Researcher: The target is a DUF5655 domain-containing protein from Archaea.

Target sequence: MPHIETTDLSFIADRVQPQTWTLFQVLRTRMRQMKGVTMKVQYEKHTREPIPAFFYGSRQLFHVHARGEEISATLHADQKARTKIVEDQSIDWRTRDQVKKRTWAAFTLRSSKDLVPFMELVRAKYDMINQEASGKQEEQRPVAF

Starting minibinder sequence: SEIERDARLLLQLVELLARFASSADSFKRYFRDFIRENRERLSPRMLRFLEEFHEGIAGVEDVAEAEERFLMELLRFFS

Modeller: All structures and outcomes here come from computational predictions of the interface, not from measurements.

Researcher: Assume L71V is introduced into the binder. Is binding to the target predicted to drop?

Modeller: Yes, it's predicted to drop sharply, so the starting design remains the incumbent, our best so far. L71, on binder helix 4, rests against the target's Q25, V26 and T29. With valine, the binder has no reliable placement. Valine is shorter and less suited to a helix, and either could matter.

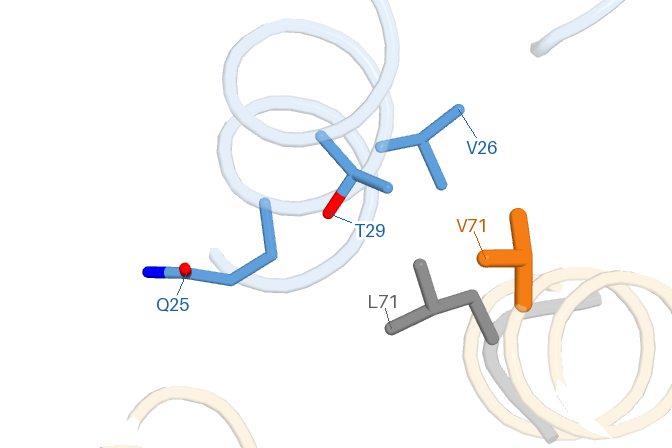
L71V overlaid on the incumbent's pose, with the old side chain gray, the new one orange and target residues Q25, V26 and T29 blue. Throughout, dashed lines are the polar contacts of just the one model drawn; the text follows the consensus of the predictions, so the two can differ.

Researcher: The next trial is L71I. What happens to binding?

Modeller: Predicted binding decreases greatly, and leucine stays. Its contacts with target Q25, V26 and T29 give way to an uncertain pose. Isoleucine matches leucine in size but branches closer to the backbone, which suggests that shape matters here.

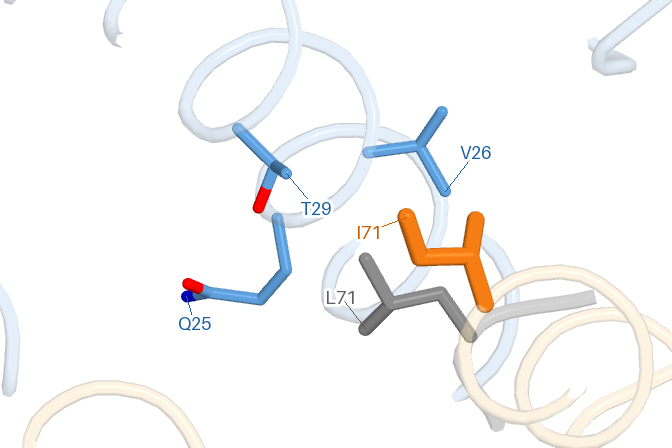
L71I overlaid on the incumbent's pose, beside target Q25, V26 and T29.

Researcher: Does F78S hurt or help binding?

Modeller: It's predicted to hurt badly, so it isn't kept. F78, near the end of binder helix 4, lies against target P18 and Q19, whereas the serine variant cannot be placed with confidence. Aromatic rings pack well on proline, and a small polar side chain probably can't replace that surface.

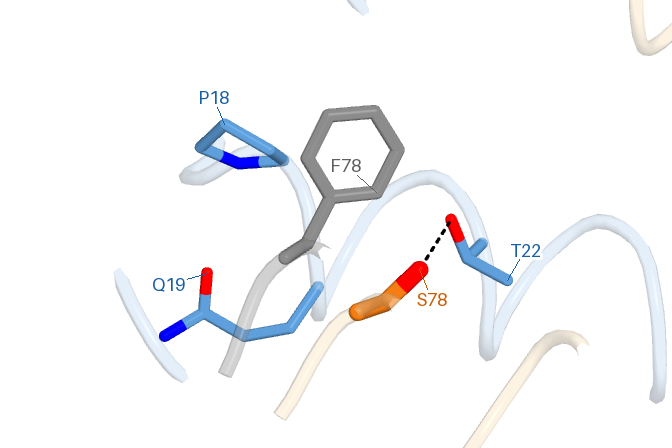
F78S with target P18, Q19 and T22.

Researcher: Suppose the binder carries L71M. Is binding expected to fall?

Modeller: Yes, it's expected to fall, though less than with valine or isoleucine. Leucine stays. Again, no dependable pose replaces the packing on target Q25, V26 and T29. Flexible, unbranched methionine may imitate leucine somewhat better, but there are no trustworthy contacts to confirm that.

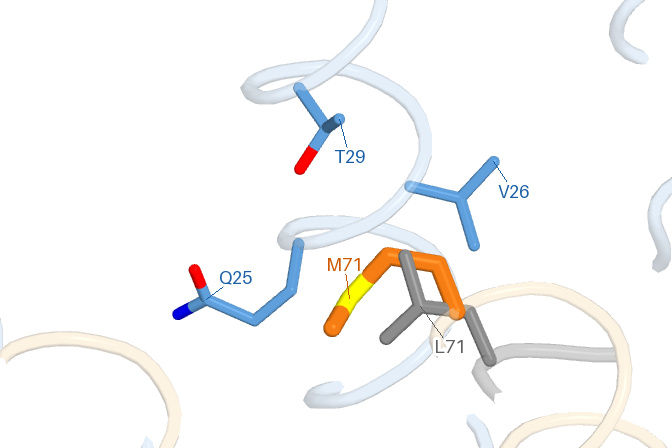
L71M with target Q25, V26 and T29.

Researcher: What happens to binding with E67K?

Modeller: Predicted binding decreases steeply, and the incumbent stands. E67, on binder helix 4, leans on target T29 and forms a salt bridge with R32. Lysine leaves the binder's position unresolved, plausibly because it puts a positive charge next to that arginine.

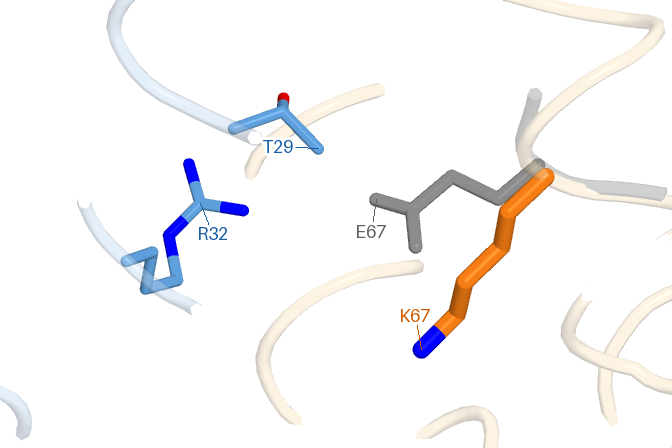
E67K overlaid on the incumbent's pose, beside target T29 and R32.

Researcher: Say whether L71A hurts or helps.

Modeller: It hurts predicted binding severely and is set aside. No convincing pose emerges. Alanine favors helices, so poor helix formation is unlikely to explain every loss at this position. Its methyl group probably can't fill the space leucine occupies against target Q25, V26 and T29.

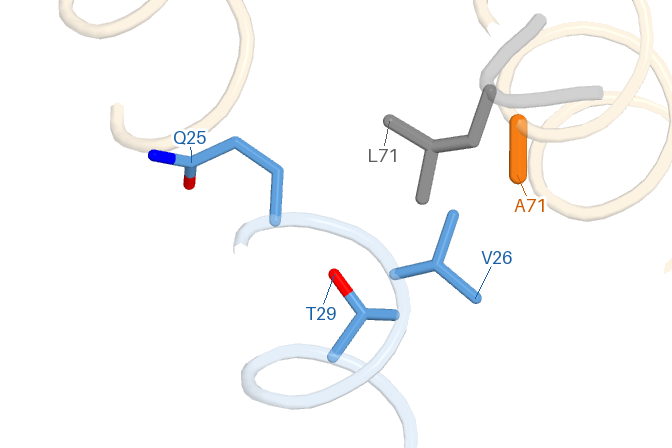
L71A overlaid on the incumbent's pose, beside target Q25, V26 and T29.

Researcher: Assume E68D is introduced. Is binding predicted to drop?

Modeller: No, it's predicted to rise, and this variant becomes the incumbent. Both acids form a salt bridge from binder helix 4 to target R30. Elsewhere, binder V14 gains contact with target W21, and binder A64 with target Q33. The shorter aspartate may let the surfaces settle closer while preserving the charge pair.

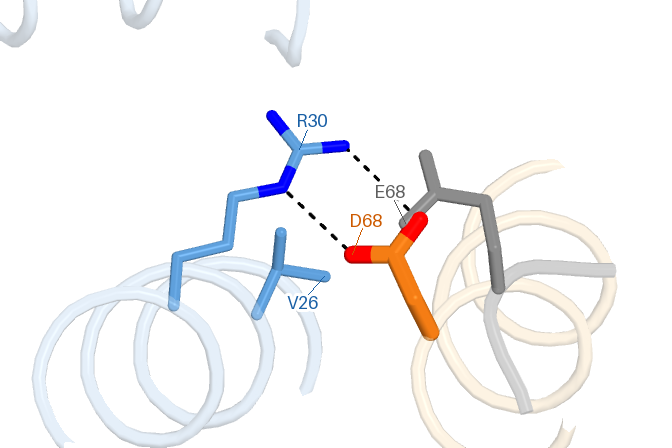
E68D with target V26 and R30.

Researcher: With D68 in place, what does M72L do to binding?

Modeller: Computed binding decreases, so methionine stays. In the incumbent, M72 on binder helix 4 touches both target V26 and the loop residue S112. Leucine keeps only V26, presumably because it lacks methionine's reach.

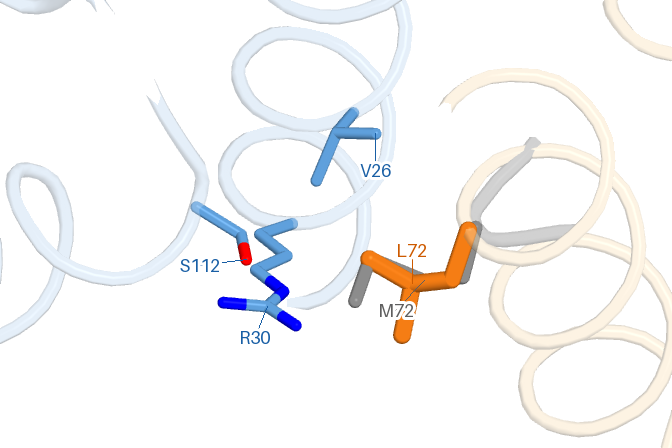
M72L with target V26, R30 and S112.

Researcher: Does R19E hurt or help?

Modeller: It's predicted to hurt and isn't carried forward. R19, on binder helix 1, only grazes target I4, E5 and T7, and glutamate makes no consistent contact. Repulsion from target E5 is possible, but such faint contacts don't settle the cause.

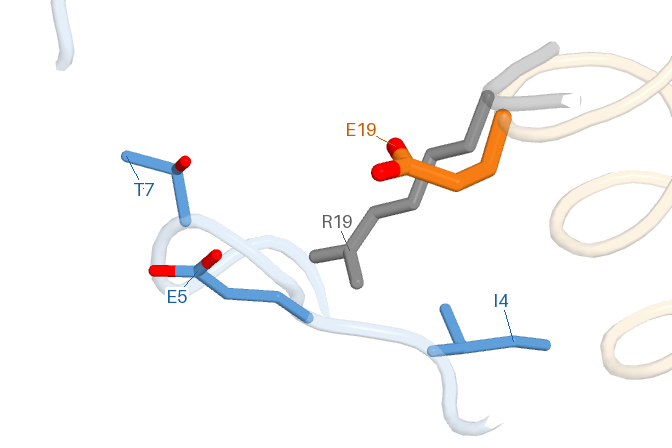
R19E with target I4, E5 and T7.

Researcher: Suppose the substitution is A7F. Is binding expected to weaken?

Modeller: No, it's expected to strengthen greatly, and A7F joins E68D in the incumbent. Alanine at this helix 1 position has no lasting contact with the target, while phenylalanine reaches its A13, P18 and W21. The ring likely covers a nonpolar patch that alanine leaves open, shielding it from water.

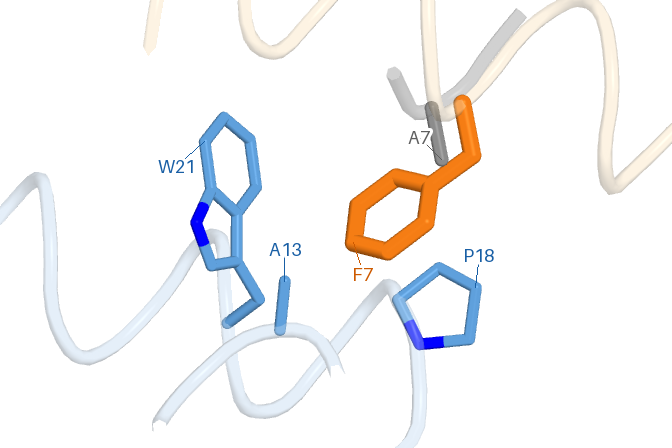
A7F with target A13, P18 and W21.

Researcher: The next trial introduces E67W. What happens to binding?

Modeller: Predicted binding decreases sharply, so glutamate stays. Tryptophan gives up target T29 and the R32 salt bridge, meeting target I4 in a shifted pose. Binder A64 picks up target P2, but helix 1 suffers: binder L11 loses target A13, binder V14 loses target Q25, and binder E15 loses its salt bridge to target R28. Together with E67K, this suggests that the acid helps hold the binder in register.

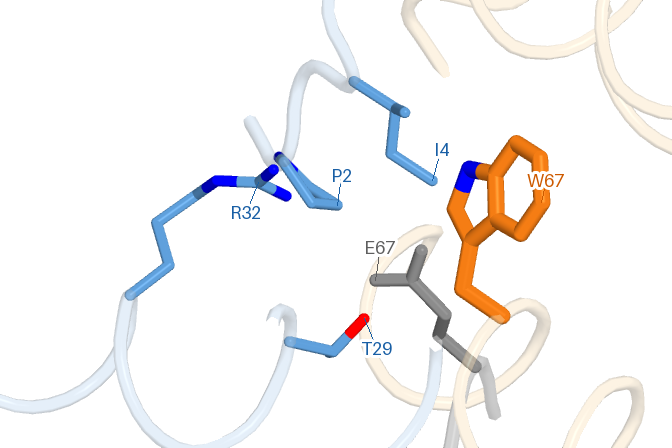
E67W with target P2, I4, T29 and R32.

Researcher: Say whether F7M hurts or helps.

Modeller: Neither: predicted binding is about the same, and the incumbent keeps F7. Methionine retains target P18 and W21 but misses A13, while binder L10 gains contact with target W21, and binder L11 with target S10. Those gains may offset the loss, so nonpolar bulk seems to matter more here than an aromatic ring.

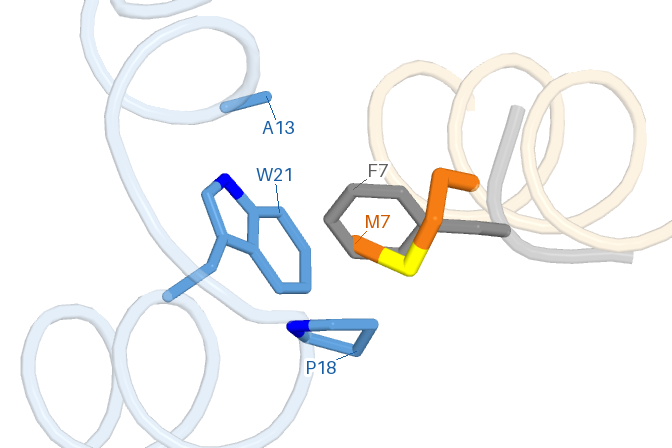
F7M with target A13, P18 and W21.

Researcher: Assume M72Q is introduced. Is binding predicted to drop?

Modeller: Yes, it's predicted to drop, and methionine stays. Glutamine trades packing against target V26 and S112 for a hydrogen bond to S112, and binder L75 also loses touch with that serine. The bond probably doesn't repay the lost packing and the cost of taking an amide out of water.

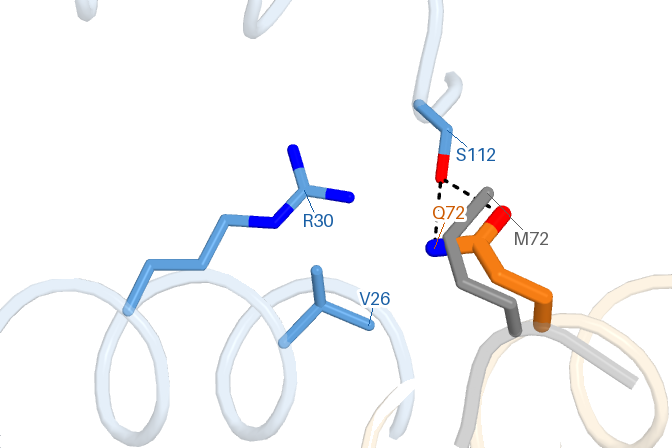
M72Q with target V26, R30 and S112.

Researcher: What happens to binding with L10M?

Modeller: Predicted binding increases, so the incumbent now carries L10M alongside A7F and E68D. Leucine and methionine at this helix 1 position both merely brush target W21, and binder R19 loses its contact with target I4. These contacts don't explain the gain.

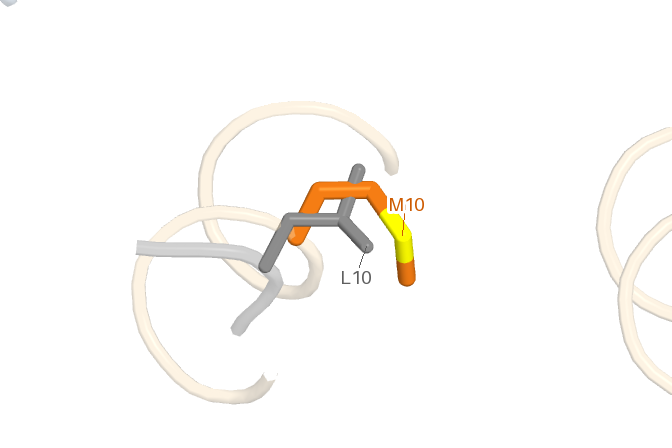
L10M, with no target residue near enough to be drawn.

Researcher: On that background, does M72Q hurt or help?

Modeller: It's again predicted to hurt, and is left out. Glutamine makes the same hydrogen bond to target S112 in place of methionine's packing on V26 and S112. The repeat supports a preference for a long nonpolar side chain here.

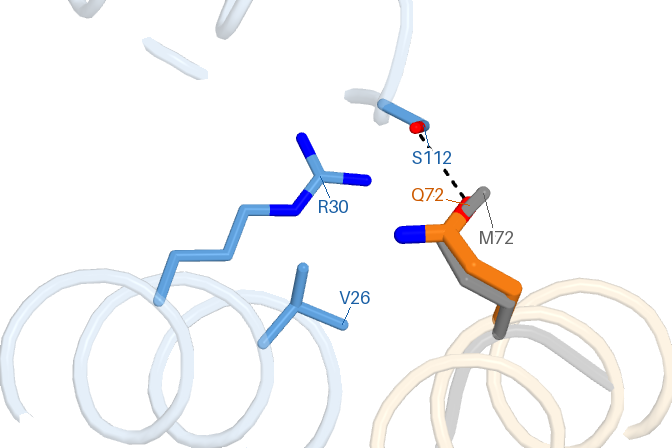
M72Q in the design carrying M10, with target V26, R30 and S112.

Researcher: Suppose E15Q is introduced. Is binding expected to fall?

Modeller: No, it's expected to stay about level, so E15 remains. In the incumbent, this helix 1 glutamate only skims target L9. Glutamine hydrogen-bonds to the backbone of target T7 and L9 and rests against D8 and L9. The added contacts bring no clear benefit, perhaps because the new bonds just replace ones to water.

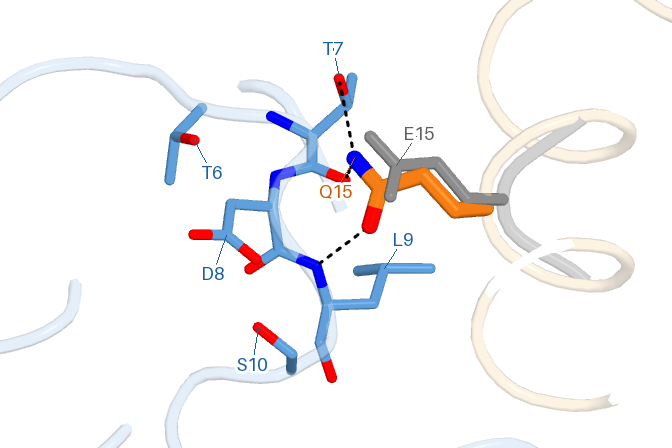
E15Q with target T6, T7, D8, L9 and S10.

Researcher: Which design ranks best overall?

Modeller: The one carrying A7F, L10M and E68D. It's predicted to bind far better than the start, and its interface is modelled with confidence.

Its sequence: SEIERDFRLMLQLVELLARFASSADSFKRYFRDFIRENRERLSPRMLRFLEEFHEGIAGVEDVAEAEDRFLMELLRFFS

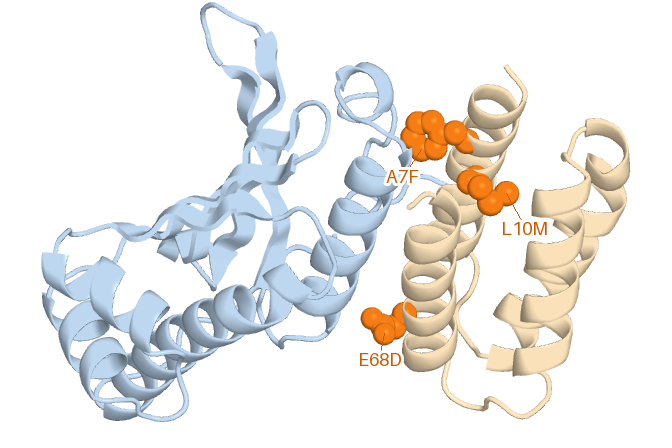
The whole final complex, with the target pale blue, the binder pale orange and the side chains changed by A7F, L10M and E68D as orange spheres.

Researcher: What does this target want from a binder?

Modeller: The predictions favor well-fitted nonpolar side chains along the target's helical stretch from P18 to Q33, with acids facing its R30 and R32.

On binder helix 4, they favor leucine at 71 against target Q25, V26 and T29, methionine at 72 spanning V26 and S112, and phenylalanine at 78 over P18 and Q19. Binder L74 and L75 extend that surface around target T22, though neither is varied here. Glutamate at 67 pairs with target R32, and aspartate is preferred to glutamate at 68, opposite target R30.

On binder helix 1, they favor a large nonpolar residue at 7, either phenylalanine or methionine, against target P18 and W21. Binder L11 and V14 also meet that tryptophan. Methionine is preferred at 10 for unclear reasons, and 15 accepts glutamate or glutamine.

The predictions argue against valine, isoleucine, alanine or methionine at 71, serine at 78, lysine or tryptophan at 67, and glutamate at 19. At 72, they disfavor both the shorter reach of leucine and trading nonpolar packing for glutamine's hydrogen bond.